Engineer: The target is a dinitrogenase iron-molybdenum cofactor biosynthesis protein: MRIAIPIMQDNEEAEISPHFGRAPFFAIFDSETKEISFIKNTSEHFGGHGKPAEVIAEQKPDIVFALDMGSKAIAVFESYNIKVKTGECLTLKDVIDSKDMLDELESSCGH

The starting binder is this nanobody, numbered sequentially along its chain: DVQLQASGGGSVQAGGSLRLSCVASQNLSIGAILGWYRQVPGSQRERVALIRKRRTSYAGSVEGRFTISRDNAKNSIYLQMNNLKPEDSAVYYCRAYGDDDYWGQGTQVTVSS

A model of the two together, with the target as the first chain:
Amino acid sequence: MRIAIPIMQDNEEAEISPHFGRAPFFAIFDSETKEISFIKNTSEHFGGHGKPAEVIAEQKPDIVFALDMGSKAIAVFESYNIKVKTGECLTLKDVIDSKDMLDELESSCGH
Amino acid sequence: DVQLQASGGGSVQAGGSLRLSCVASQNLSIGAILGWYRQVPGSQRERVALIRKRRTSYAGSVEGRFTISRDNAKNSIYLQMNNLKPEDSAVYYCRAYGDDDYWGQGTQVTVSS
């Protein structure tokens, strides 16, 4: 299982970013190999990096963790059949330790 | 611009308790992550506790002894520190981050054996 996590630092001690789209980095954790890779968020308007959800979806994670996420980003992940999850987690380690107990993240826009 | 002012530090014997307070100069975003960090001279600042809305995260060394809380009406963040140990002696800093990253000036905690 591969999980993508928005983080504030590009290391294993990272804190979760409160914003998915504006996170400075993302981690991809592979639960089978225990490997973590880091991706710098280059969501600059130049060069087509303005849509972090699509960049992360192309990495083909099974799950994306977020504390909050806009409805447009949720729709992108849904179109790729990627599940968006949340939980009682504020650090990268918290997410890794809790990966089997995560909840569905609901959009703040109408239900 | 937000200013954070930490207080409540002091000297206490091992096994004692202290309550740290951090007051923000204006309302913090409800989605911001708030926290307490500590630093011993010559060491890197370490994360102690985080809170966002009702979610919390603690360093393993303080879990079960420290409790972070937030009072939105008072724009305040608290750290209740129980069963203090000499290893908890440090300058404690409060932090708020989200869109911007703000730090308090710190408050000294000294735990004697």

Analyst: All structures and binding effects here are computed predictions, not experimental findings.

Engineer: In the binder's CDR3, is Y to G at position 97, with D to E at position 99, harmful or helpful?

Analyst: Very harmful, by prediction. Y97 lay against the target's M8, E15 and P18, and D99 hydrogen-bonded to its H19. The variant has no reliable pose, plausibly because glycine leaves the ring's space empty.

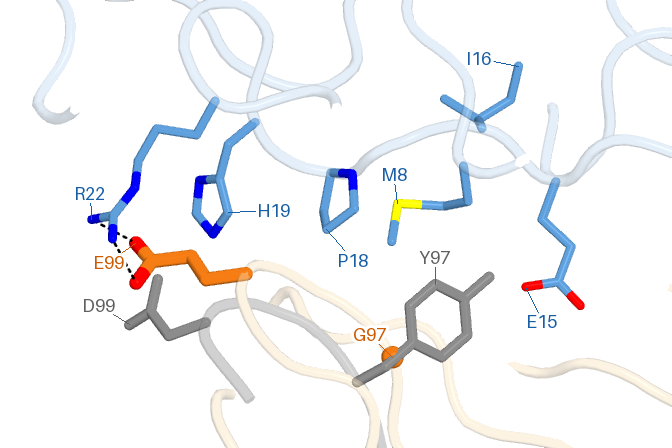
Y to G at position 97 and D to E at position 99, with old side chains gray, new ones orange, and target residues including M8, P18 and H19 blue. Only one of the repeated predictions is pictured each time, with dashes for its possible hydrogen bonds; the text follows the consensus of the predictions, so the two can differ.

Engineer: What is the predicted effect of G to Y at position 98, in CDR3?

Analyst: None. Tyrosine rests on the target's P18 and H19, which glycine only grazed, but the binder's Y97 loses contact with target E15, perhaps offsetting that gain.

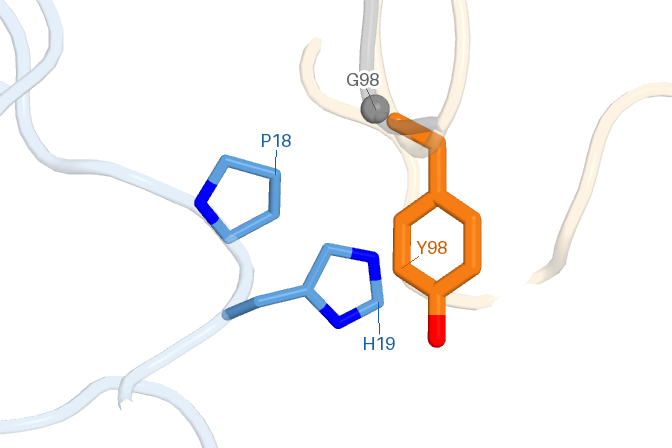
G to Y at position 98, beside target P18 and H19.

Engineer: True or false: S to D at position 57, with R to D at position 95, strengthens binding.

Analyst: False; predicted binding is far weaker, with no dependable pose. S57 in CDR2 hydrogen-bonded to target D94, and R95 in CDR3 formed a salt bridge with target E15. Both aspartates would face acids, so repulsion is a likely cause.

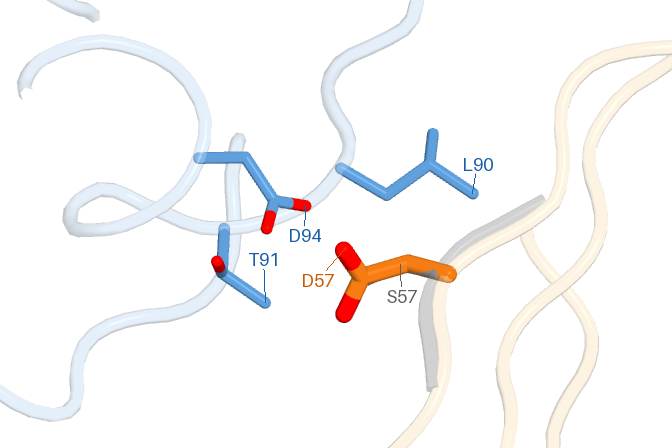
S to D at position 57, overlaid on the earlier design's pose, near target L90, T91 and D94.

Engineer: Does R to Y at position 55, in CDR2, help or harm the complex?

Analyst: It is predicted to help, and this variant becomes the current lead. Arginine hydrogen-bonded to the target's T86 and G87 backbone. Tyrosine gives up those bonds but stays against target G87 and E88, while the binder's R52 gains target L90. A flat ring may suit this loop better than a flexible, charged chain.

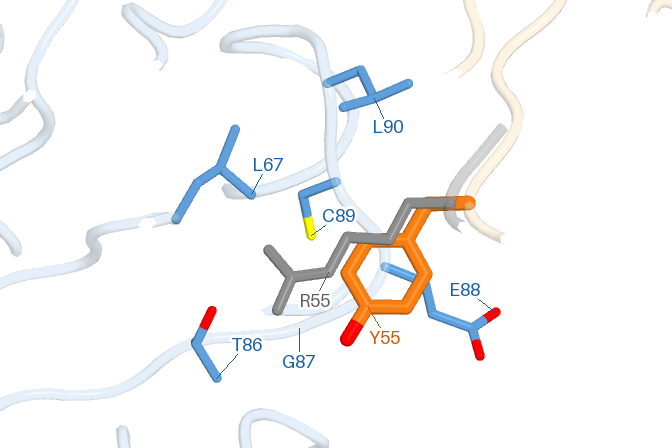
R to Y at position 55, near target T86, G87, E88 and L90.

Engineer: How would you sum up R to F at position 52, in CDR2, with Y to L at position 97?

Analyst: A large predicted decline. F52 keeps arginine's contacts with target L67 and L90, while L97 holds target M8 and P18 but loses E15. The missing ring at 97 may be responsible, though the changes cannot be separated.

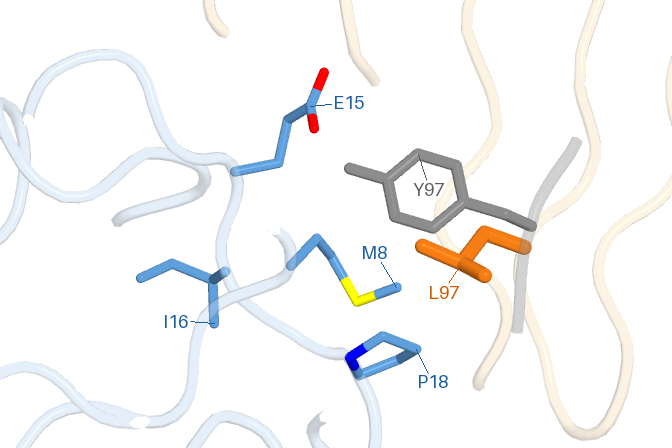
Y to L at position 97, near target M8, E15 and P18.

Engineer: True or false: I to T at position 33, in CDR1, with Y to F at position 97, strengthens binding.

Analyst: True, predicted binding improves, and both join the current lead. T33 only skims target P18, where isoleucine packed. F97 retains target M8, E15 and P18, so the hydroxyl seems dispensable. The binder's R47 also gains a salt bridge with target E13, and its L50 meets target E15. Neither change earns the credit alone.

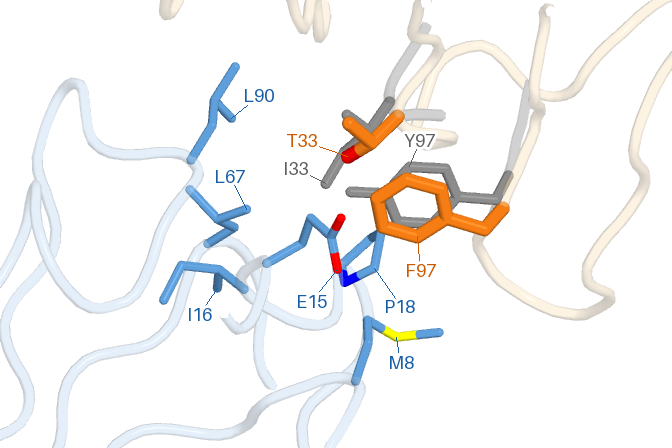
I to T at position 33 and Y to F at position 97, near target M8, E15, P18 and L67.

Engineer: Is R to L at position 95 harmful or helpful?

Analyst: Severely harmful, in the model. Leucine cannot replace arginine's salt bridge with target E15, and no convincing pose emerges. That charge pair appears to anchor CDR3.

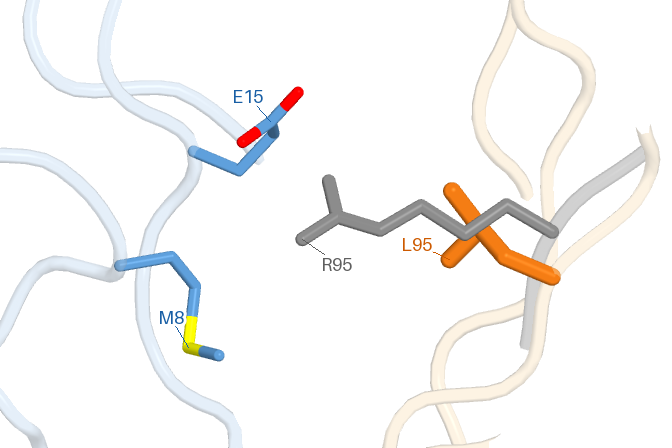
R to L at position 95, near target M8 and E15.

Engineer: Briefly, what follows from D to F at position 101, in CDR3?

Analyst: A steep predicted decline. Aspartate only brushed target M8, and phenylalanine finds no lasting contact. Elsewhere, the binder loses Y37's packing and R95's salt bridge with target E15, plus D99's hydrogen bond to target H19. D101 may therefore help hold the loop in shape.

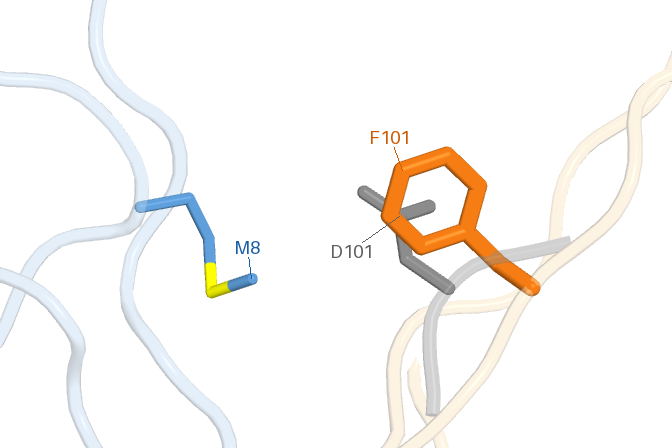
D to F at position 101, near target M8.

Engineer: True or false: R to L at position 52, with F to I at position 97, strengthens binding.

Analyst: False; modelled binding gets much weaker. L52 still meets target L67 and L90, and I97 still meets target M8, E15 and P18, so the contacts do not explain the drop.

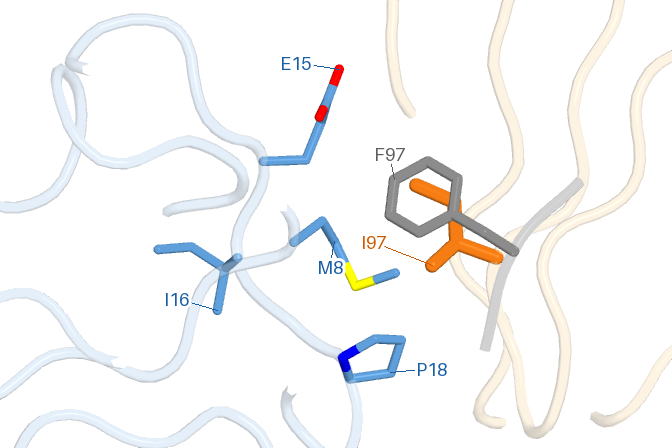
F to I at position 97, near target M8, E15 and P18.

Engineer: Does D to E at position 99 help or harm on its own?

Analyst: Neither; the prediction is roughly neutral, and D99 stays. Aspartate had a hydrogen bond to target H19 and a salt bridge with target R22. The longer glutamate simply leans on that arginine, suggesting those bonds contribute little overall.

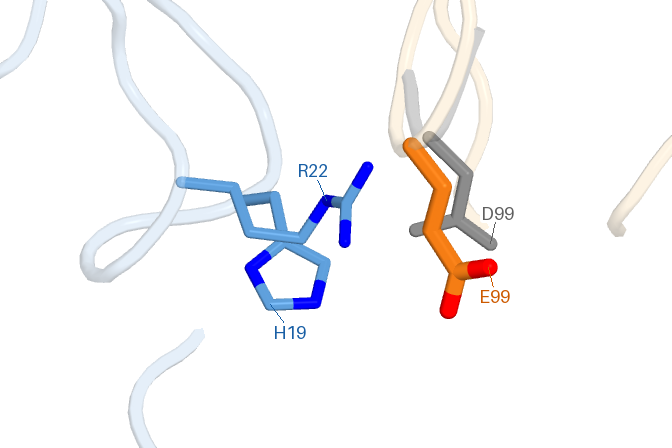
D to E at position 99, near target H19 and R22.

Engineer: What is the short verdict on Y to K at position 55, with F to S at position 97?

Analyst: A large predicted decline, with no trustworthy pose. Y55 covered target G87, E88 and L90, and F97 covered target M8, E15 and P18. Replacing both rings with polar side chains probably removes too much packing.

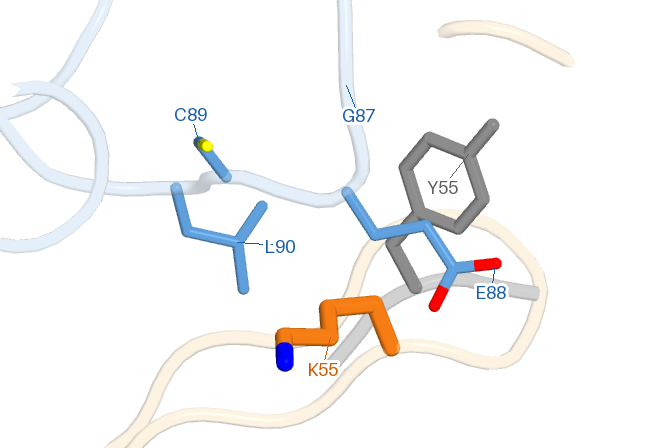
Y to K at position 55, near target G87, E88 and L90.

Engineer: True or false: R to T at position 95 strengthens binding.

Analyst: False; expected binding is far weaker, and the binder finds no settled placement. Threonine is polar but short and uncharged, which again points to the salt bridge with target E15 as important.

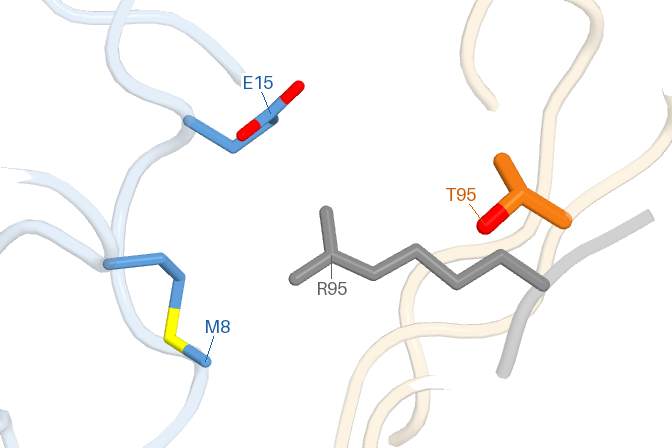
R to T at position 95, near target M8 and E15.

Engineer: Is S to T at position 57 harmful or helpful?

Analyst: Neither, by prediction, so the current lead stands. Threonine keeps contact with target L90 but drops serine's hydrogen bond to target D94. The binder's R47 also loses its salt bridge with target E13, so neither bond looks decisive.

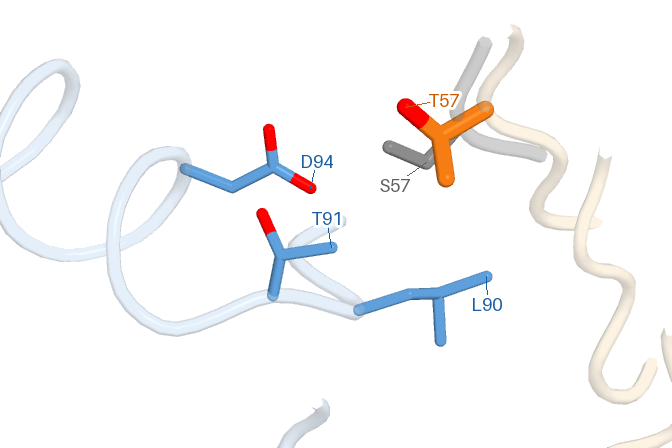
S to T at position 57, near target L90, T91 and D94.

Engineer: How would you sum up Y to K at position 55, with F to V at position 97?

Analyst: A sharp predicted decline. K55 keeps only target E88 from tyrosine's footprint, and the smaller V97 no longer reaches target E15. Bonds to target D94 and R22 also disappear. Lost aromatic packing at either position could be the cause.

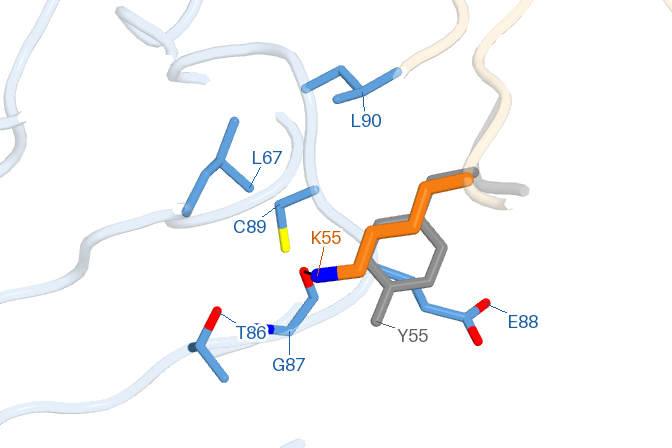
Y to K at position 55, near target L67, G87, E88 and L90.

Engineer: True or false: R to Y at position 52, with S to K at position 57, strengthens binding.

Analyst: True, computed binding improves, and both enter the current lead. Y52 keeps target L67 and L90 and adds P18. K57 stays on target L90 and replaces serine's hydrogen bond to target D94 with a salt bridge. Broader packing, charge pairing or both may outweigh the binder's R47 losing its salt bridge with target E13 and its contact with target T91.

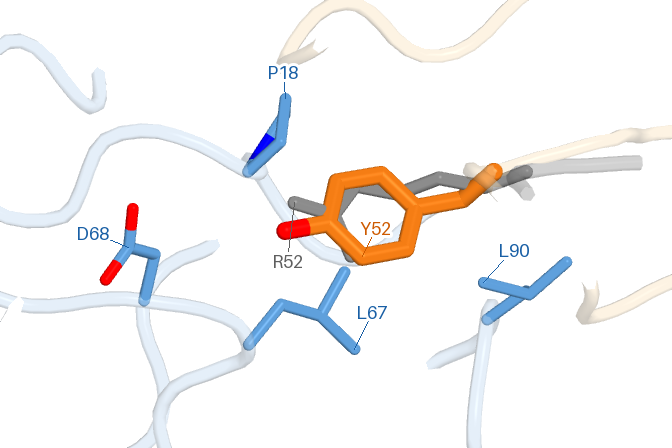
R to Y at position 52, near target P18, L67 and L90.

Engineer: Does D to G at position 99 help or harm?

Analyst: Neither; it is predicted to be about neutral, and D99 stays. Aspartate hydrogen-bonded to target H19 and paired with target R22, while glycine scarcely reaches that arginine. Such polar bonds may only just repay the cost of displacing water.

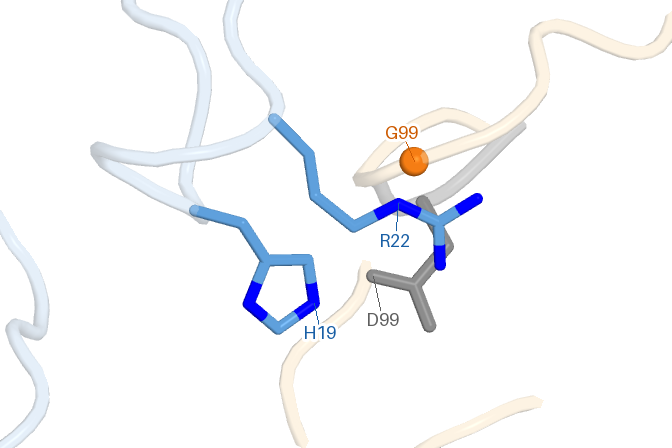
D to G at position 99, near target H19 and R22.

Engineer: What is the predicted effect of Y to F at position 55, with D to E at position 100, in CDR3?

Analyst: None, so neither is kept. F55 retains target L67, E88 and L90, and E100 preserves the salt bridge with target R22. The binder's K57 trades its salt bridge with target D94 for a hydrogen bond to the target's E88 backbone. Keeping a ring and an acid seems sufficient here.

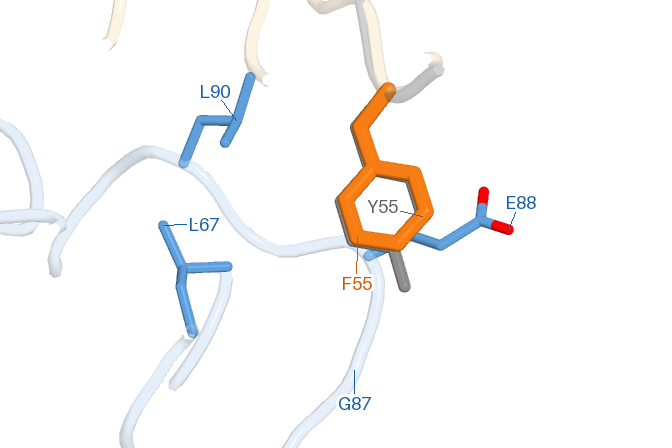
Y to F at position 55, near target L67, G87, E88 and L90.

Engineer: True or false: L to F at position 50, in CDR2, with G to L at position 98, strengthens binding.

Analyst: False; predicted binding is much weaker. F50 keeps target E15 and L90, and L98 presses on target P18 and H19, which glycine hardly met. However, the binder's Y55, K57 and D101 lose packing on target L90, D94 and M8, respectively. Since tyrosine was tolerated at 98, crowding at 50 is a plausible but unproven cause.

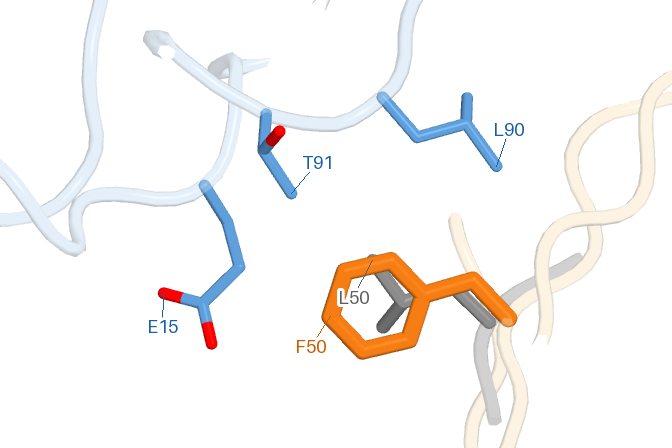
L to F at position 50, near target E15, L90 and T91.

Engineer: Which design comes out best overall?

Analyst: The current lead, predicted to bind far better than the start. It carries I to T at position 33, R to Y at position 52, R to Y at position 55, S to K at position 57 and Y to F at position 97.

Its sequence is: DVQLQASGGGSVQAGGSLRLSCVASQNLSIGATLGWYRQVPGSQRERVALIYKRYTKYAGSVEGRFTISRDNAKNSIYLQMNNLKPEDSAVYYCRAFGDDDYWGQGTQVTVSS

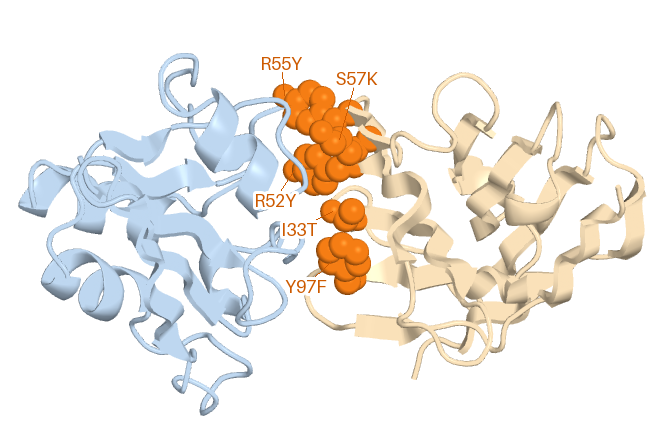
The final complex, with the target pale blue, the binder pale orange and side chains that differ from the start as orange spheres.

Engineer: What does this target want from a binder?

Analyst: The predictions favor arginine at binder position 95, paired with target E15, which the binder's framework residues Y37 and R47 also engage. They favor an aromatic ring at 97 over target M8, E15 and P18, and another at 55 along the target loop around E88. Tyrosine at 52, on target P18, L67 and L90, does well together with lysine at 57, facing target D94. Position 99 is tolerant despite its contacts.

They argue against removing the charge at 95, placing acids opposite the target's acids, putting phenylalanine at 101, or enlarging 50 and 98 together. Every variant lacking a ring at 97 also fares far worse, although each carries a second change.